Biochemist: The target is the flagellar transcriptional regulator FlhD from Ralstonia pickettii.

Target sequence: MEATSLLSEIRSLNIAYLRLARRLLATDQALATTALGISQSMGEALLTLDEEACVRMAQTNLFLCRIHFDDRVLAALLAGPRLELLESPASAGKAAPAIA

Starting nanobody, numbered sequentially: DVQLVESGGGLVQAGGSLRLSCAASGFTFSTAYMYWGRQAPGKGREWVSGINPNTGSIAYASSVKGRFTISRDNAKNTLYLQMNNLKPEDTALYYCAKIGDDDYLTNYWGQGTQVTVSS

Predicted complex (target, then binder):
């Protein structure tokens, strides 16, 4: 029950993420791909998924969404307006888009 | 009930043109994201082109850009696809689709109209 409950919560979050992602793509595809940090071709693919495919994606062991900021960017934001930047540690390699 | 009915398919020689129509009913057409997709034999569905209902922006898959033109007529609740310079690889069942705007997980598709391009 407890492990099943955690997996159920992860699946629920993934479903909500896919719903929002597809809503954003259907509203403004260029803005959505930027905000989601995905390629145009990935956005096109997400639009064609049927409900069964969305459910299958949501049932992975991984969160579909992720925090886009690396710790260097997050540290800079928390530190306020500093001129010197933090050292350049390894990052996730993704841009940190604004999320509405 | 959402209803999408495609028409305008047929057999055409390579280099030819066809115009597809999708008559829509059962929802507010002017605010719905709609797109054309296609499914070639033995392949999965491929998104072809869509019109953003809010901005009017149009997008095309790279394989059809420059040859196909999507348009919509809100007064007639109809989505169109003008296909020029058709190639044998464009042979597919073409369908119009709507993203469900109540849950955004559901797609609604019509039965499709067959386009066959002979060489």

All structures and binding effects here are computed rather than measured.

The first mutant combines the binder substitutions Y33V and Y104W. Is that a gain, a loss or neutral?

Structural biologist: Y33 in CDR1 rests against target A26 and L47. Y104 in CDR3 lies against target R19, R22 and R23, its backbone hydrogen-bonding to R22. The prediction is a gain, so this becomes the parent. The pose shifts: V33 keeps A26, W104 keeps R19 and the backbone bond, and binder Y35 now leans on target A26 and L47. Neither substitution can be credited alone.

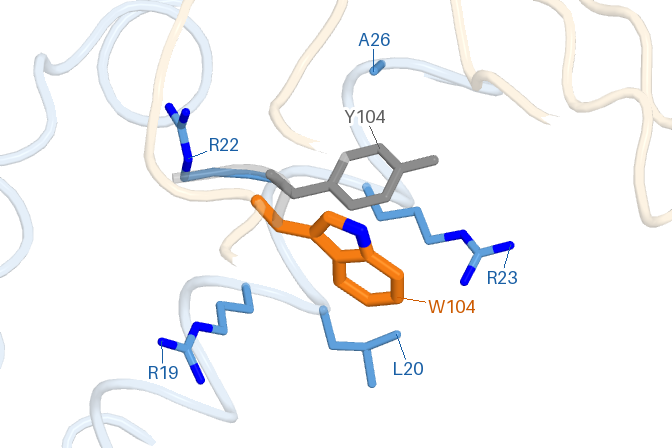
Y104W near target R19, R22 and R23, with the old side chain gray, the new one orange and target residues blue. Only one of the repeated predictions is pictured each time, with dashes for its possible hydrogen bonds; the text counts only contacts that most of the models share.

Biochemist: How does reverting with V33Y alter recognition?

Structural biologist: V33 touches target A26. Predicted recognition worsens greatly, and the parent stays. No reliable pose emerges. Tyrosine fitted the starting design, so the trouble may be its pairing with binder W104.

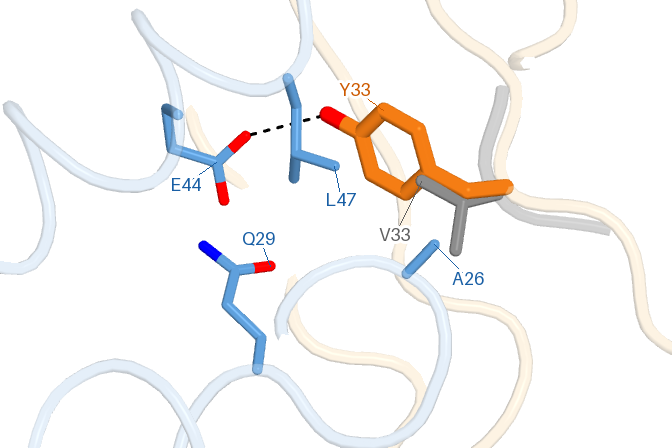
V33Y near target A26 and L47, with the old binder laid onto the new pose.

Biochemist: Would N107R improve, impair or maintain binding?

Structural biologist: N107 in CDR3 hydrogen-bonds to target R22 and the backbone of T48 and L49. The substitution is predicted to impair binding. In a different pose, arginine contacts target S41 and forms a salt bridge with E44. It is probably too long for the original site.

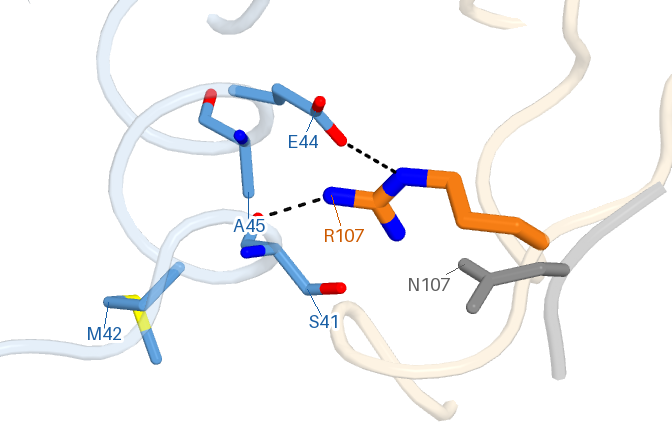
N107R near target S41 and E44, with the old binder laid onto the new pose.

Biochemist: What affinity change is expected for T106E?

Structural biologist: T106 in CDR3 hydrogen-bonds to target E51. Probably a decrease, by the prediction, so threonine stays. Glutamate finds no stable partner, and binder L105 loses target C54. Repulsion from the negatively charged E51 is a plausible cause.

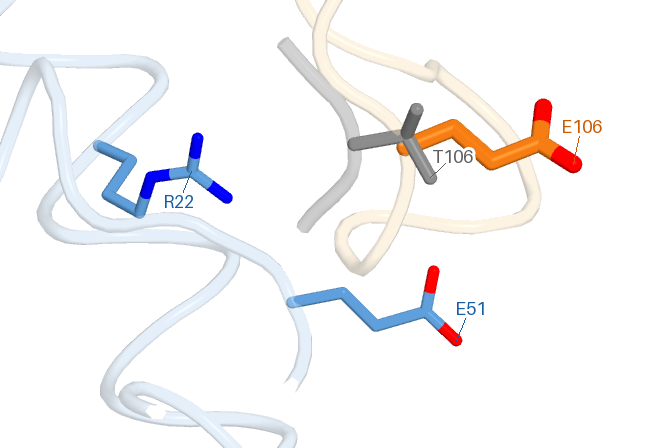
T106E beside target R22 and E51.

Biochemist: Is N107H a gain, a loss or neutral?

Structural biologist: The parent's asparagine links target R22 with the T48 and L49 backbone. A large loss is predicted, with no dependable pose. A rigid ring may fit poorly among those polar groups.

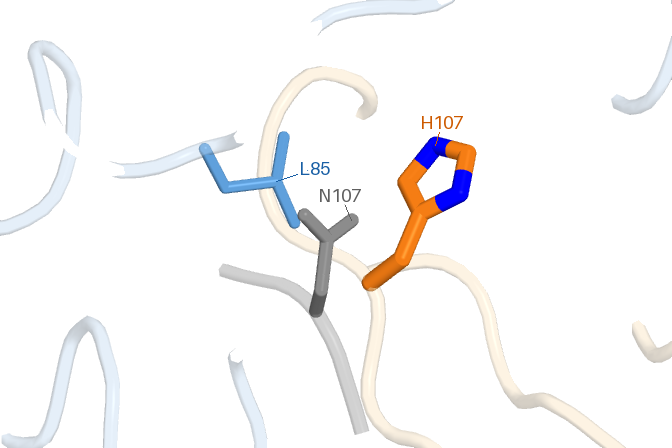
N107H and target L85, with the old binder laid onto the new pose.

Biochemist: What does N52L do to recognition?

Structural biologist: N52 in CDR2 sits against target T27. Modelled recognition becomes far worse, and the binder cannot be placed with confidence. Leucine is similar in size, which suggests that the polar amide matters.

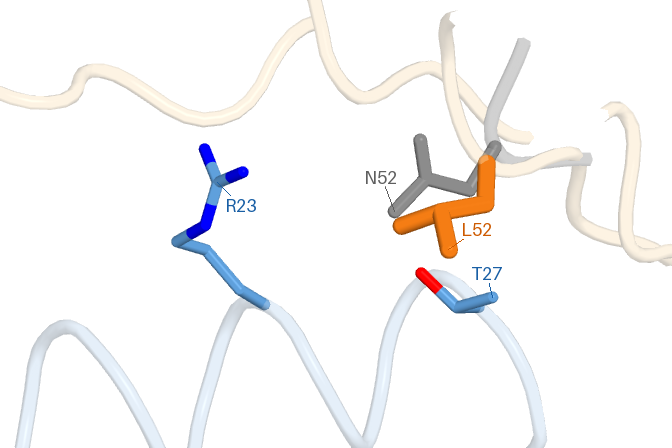
N52L near target R23 and T27.

Biochemist: Do L105G and T106R together improve, impair or maintain binding?

Structural biologist: L105 in CDR3 touches target E51 and C54 and bonds through its backbone to R22, while T106 bonds to E51. They are predicted to roughly maintain binding, and the parent stays. Glycine keeps only the backbone bond, while arginine forms a salt bridge with E51. The charge pair may offset the lost packing.

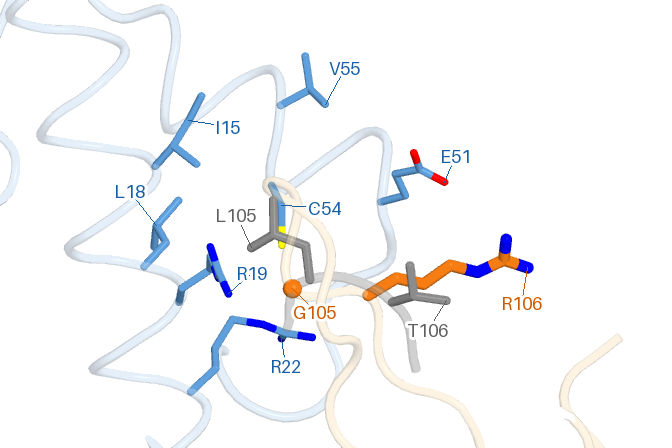
L105G and T106R among target R19, R22, E51 and C54.

Biochemist: What should happen to affinity with V33Y plus N107D?

Structural biologist: V33 contacts target A26, and N107 bonds to target R22, T48 and L49. A large decrease is expected, with no trustworthy pose. Aspartate cannot donate side-chain hydrogen bonds to backbone carbonyls, but V33Y alone is already very damaging in this parent, so its share is unclear.

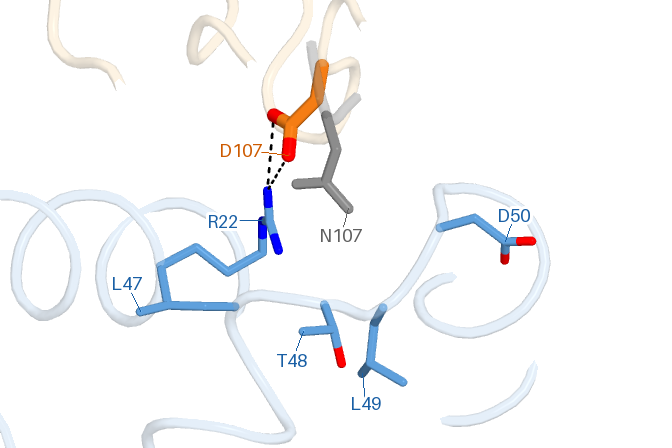
N107D near target R22, T48, L49 and D50.

Biochemist: How would you label G50Q with N54L: gain, loss or neutral?

Structural biologist: Both lie in CDR2, where G50 grazes target A26 and T27, and N54 just brushes target R23. It is a predicted loss. Glutamine bonds to the target backbone at L25 and A26, and leucine makes no lasting contact. The pose shifts, and binder Y35 trades its packing for a hydrogen bond. Extra bulk at position 50 might drive that, though the substitutions are not separated.

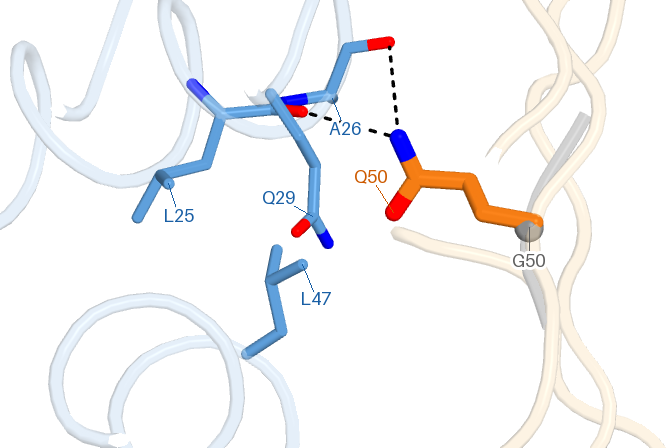
G50Q near target L25 and A26, with the old binder laid onto the new pose.

Biochemist: How does N107T alter recognition?

Structural biologist: N107 still holds target R22 and the T48 and L49 backbone. Recognition is predicted to worsen, so the parent is unchanged. No convincing pose appears. In this parent, the shorter threonine may be unable to span those partners.

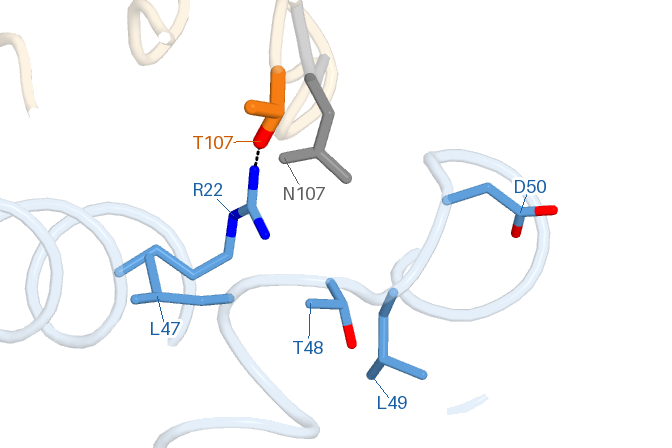
N107T near target R22, T48 and L49.

Biochemist: Would the reversion W104Y improve, impair or maintain binding?

Structural biologist: W104 lies on target R19, with a backbone bond to R22. Predicted binding improves, making this the parent. Tyrosine keeps both contacts and adds packing and a hydrogen bond with target R23. Its smaller, hydroxyl-bearing ring seems better suited to this arginine-rich helix.

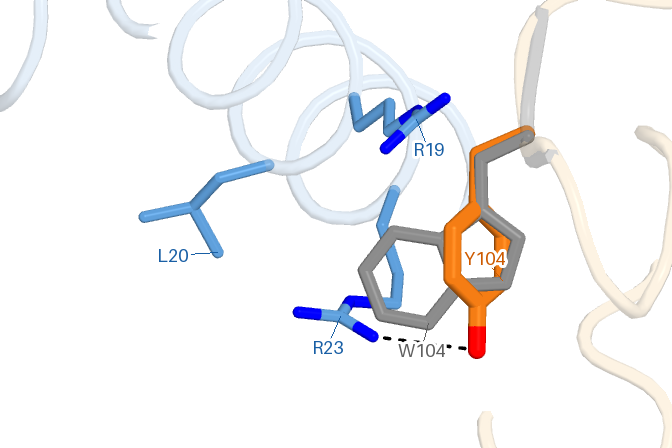
W104Y beside target R19, L20 and R23.

Biochemist: What affinity change is expected from V33Y, P53L and N107T together?

Structural biologist: V33 touches target A26, P53 in CDR2 has no persistent contact, and N107 bonds to target R22, T48 and L49. An increase is expected, and all three carry forward. In a shifted pose, Y33 reaches target A26 and L47, T107 keeps only the R22 bond, and L53 has no regular partner. Binder R45 gains a salt bridge with target D50, and binder Y35 bonds to the target's L47 backbone.

V33Y and N107T each hurt the parent carrying W104, so context appears decisive. Y104 or a loop altered by L53 might accommodate them, but the contacts do not settle it.

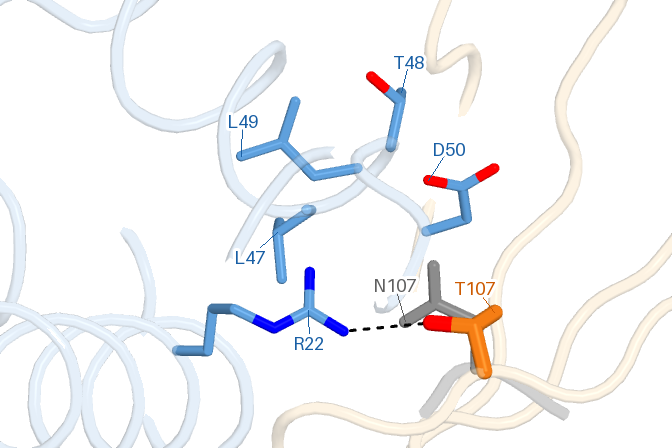
N107T near target R22, L47 and D50.

Biochemist: Is L105G alone a gain, a loss or neutral?

Structural biologist: L105 now nestles among target I15, L18, R19 and C54. A large loss is predicted, so leucine stays. The mutant has no reliable pose, plausibly because glycine vacates a largely hydrophobic patch and loosens the loop. Its earlier tolerance came with R106 alongside, in a pose where leucine packed less extensively.

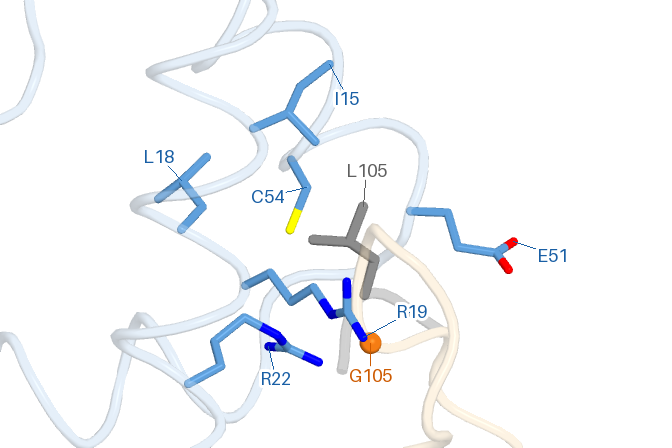
L105G among target I15, L18, R19 and C54.

Biochemist: How does T106R by itself affect recognition?

Structural biologist: T106 hydrogen-bonds to target E51. Computed recognition improves slightly, giving a new parent. Arginine forms a salt bridge with E51, and its backbone bonds to target R22. Binder D103 also swaps its backbone bond to target R19 for a salt bridge. Better charge matching probably explains the edge.

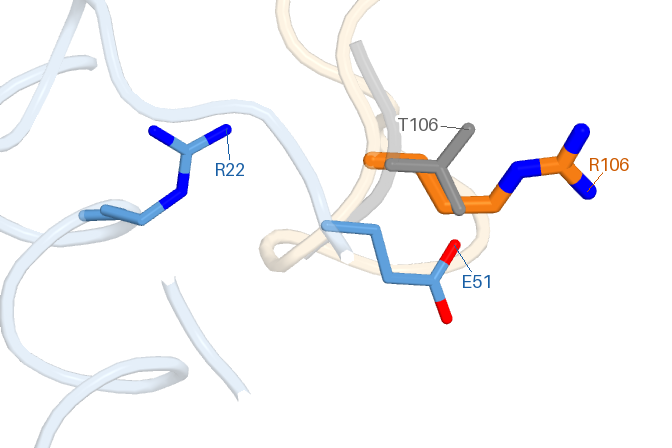
T106R beside target R22 and E51.

Biochemist: Would G100S with T107N improve, impair or maintain binding?

Structural biologist: G100 in CDR3 has no consistent target contact, and T107 bonds to target R22. The pair is predicted to impair binding and is dropped. Serine finds no stable partner, while asparagine bonds to the target backbone at L47 and L49 instead of R22. Binder D103 and R106 lose their salt bridges, which may explain the decline, though neither substitution can be blamed alone.

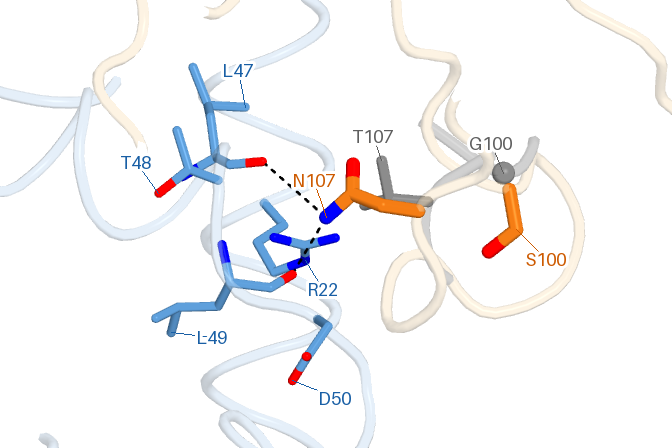
T107N and G100S with target R22, L47 and L49.

Biochemist: Which design comes out best, and what does this target want from a binder?

Structural biologist: The best carries P53L, T106R and N107T. It is predicted to bind far better than the start, with moderate confidence in its interface.

Final sequence: DVQLVESGGGLVQAGGSLRLSCAASGFTFSTAYMYWGRQAPGKGREWVSGINLNTGSIAYASSVKGRFTISRDNAKNTLYLQMNNLKPEDTALYYCAKIGDDDYLRTYWGQGTQVTVSS

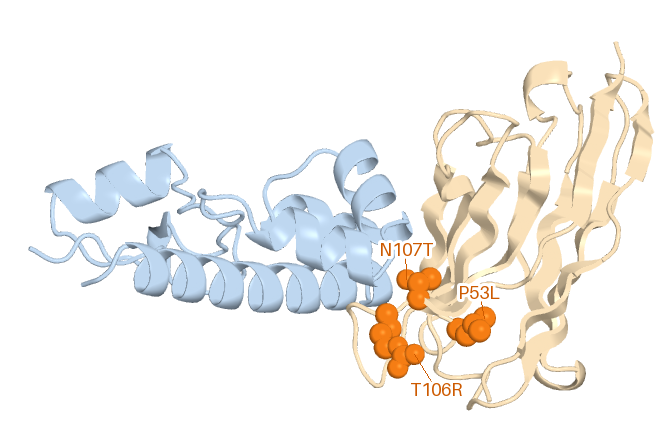
The final complex, with the target pale blue, the binder pale orange and side chains that differ from the start as orange spheres.

Structural biologist: The predictions favor a CDR3 matched to the target's helices: tyrosine at 104 against target R19, R22 and R23, leucine at 105 against target I15, L18 and C54, and complementary charges, with D103 facing target R19 and R106 facing target E51. Position 107 suits a small, neutral polar residue that reaches target R22, threonine or asparagine depending on the surrounding substitutions.

Elsewhere, binder Y33, Y35, W47 and I99 gather around target L47, binder N52 bonds to the target's A26 backbone, and framework R45 and W109 meet target D50.

The predictions disfavor arginine or histidine at 107, leucine at 52, glycine alone at 105, Y33 paired with W104, and probably glutamate at 106. They also favor judging substitutions in combination, since one that hurts a given parent can belong to a better design in another setting.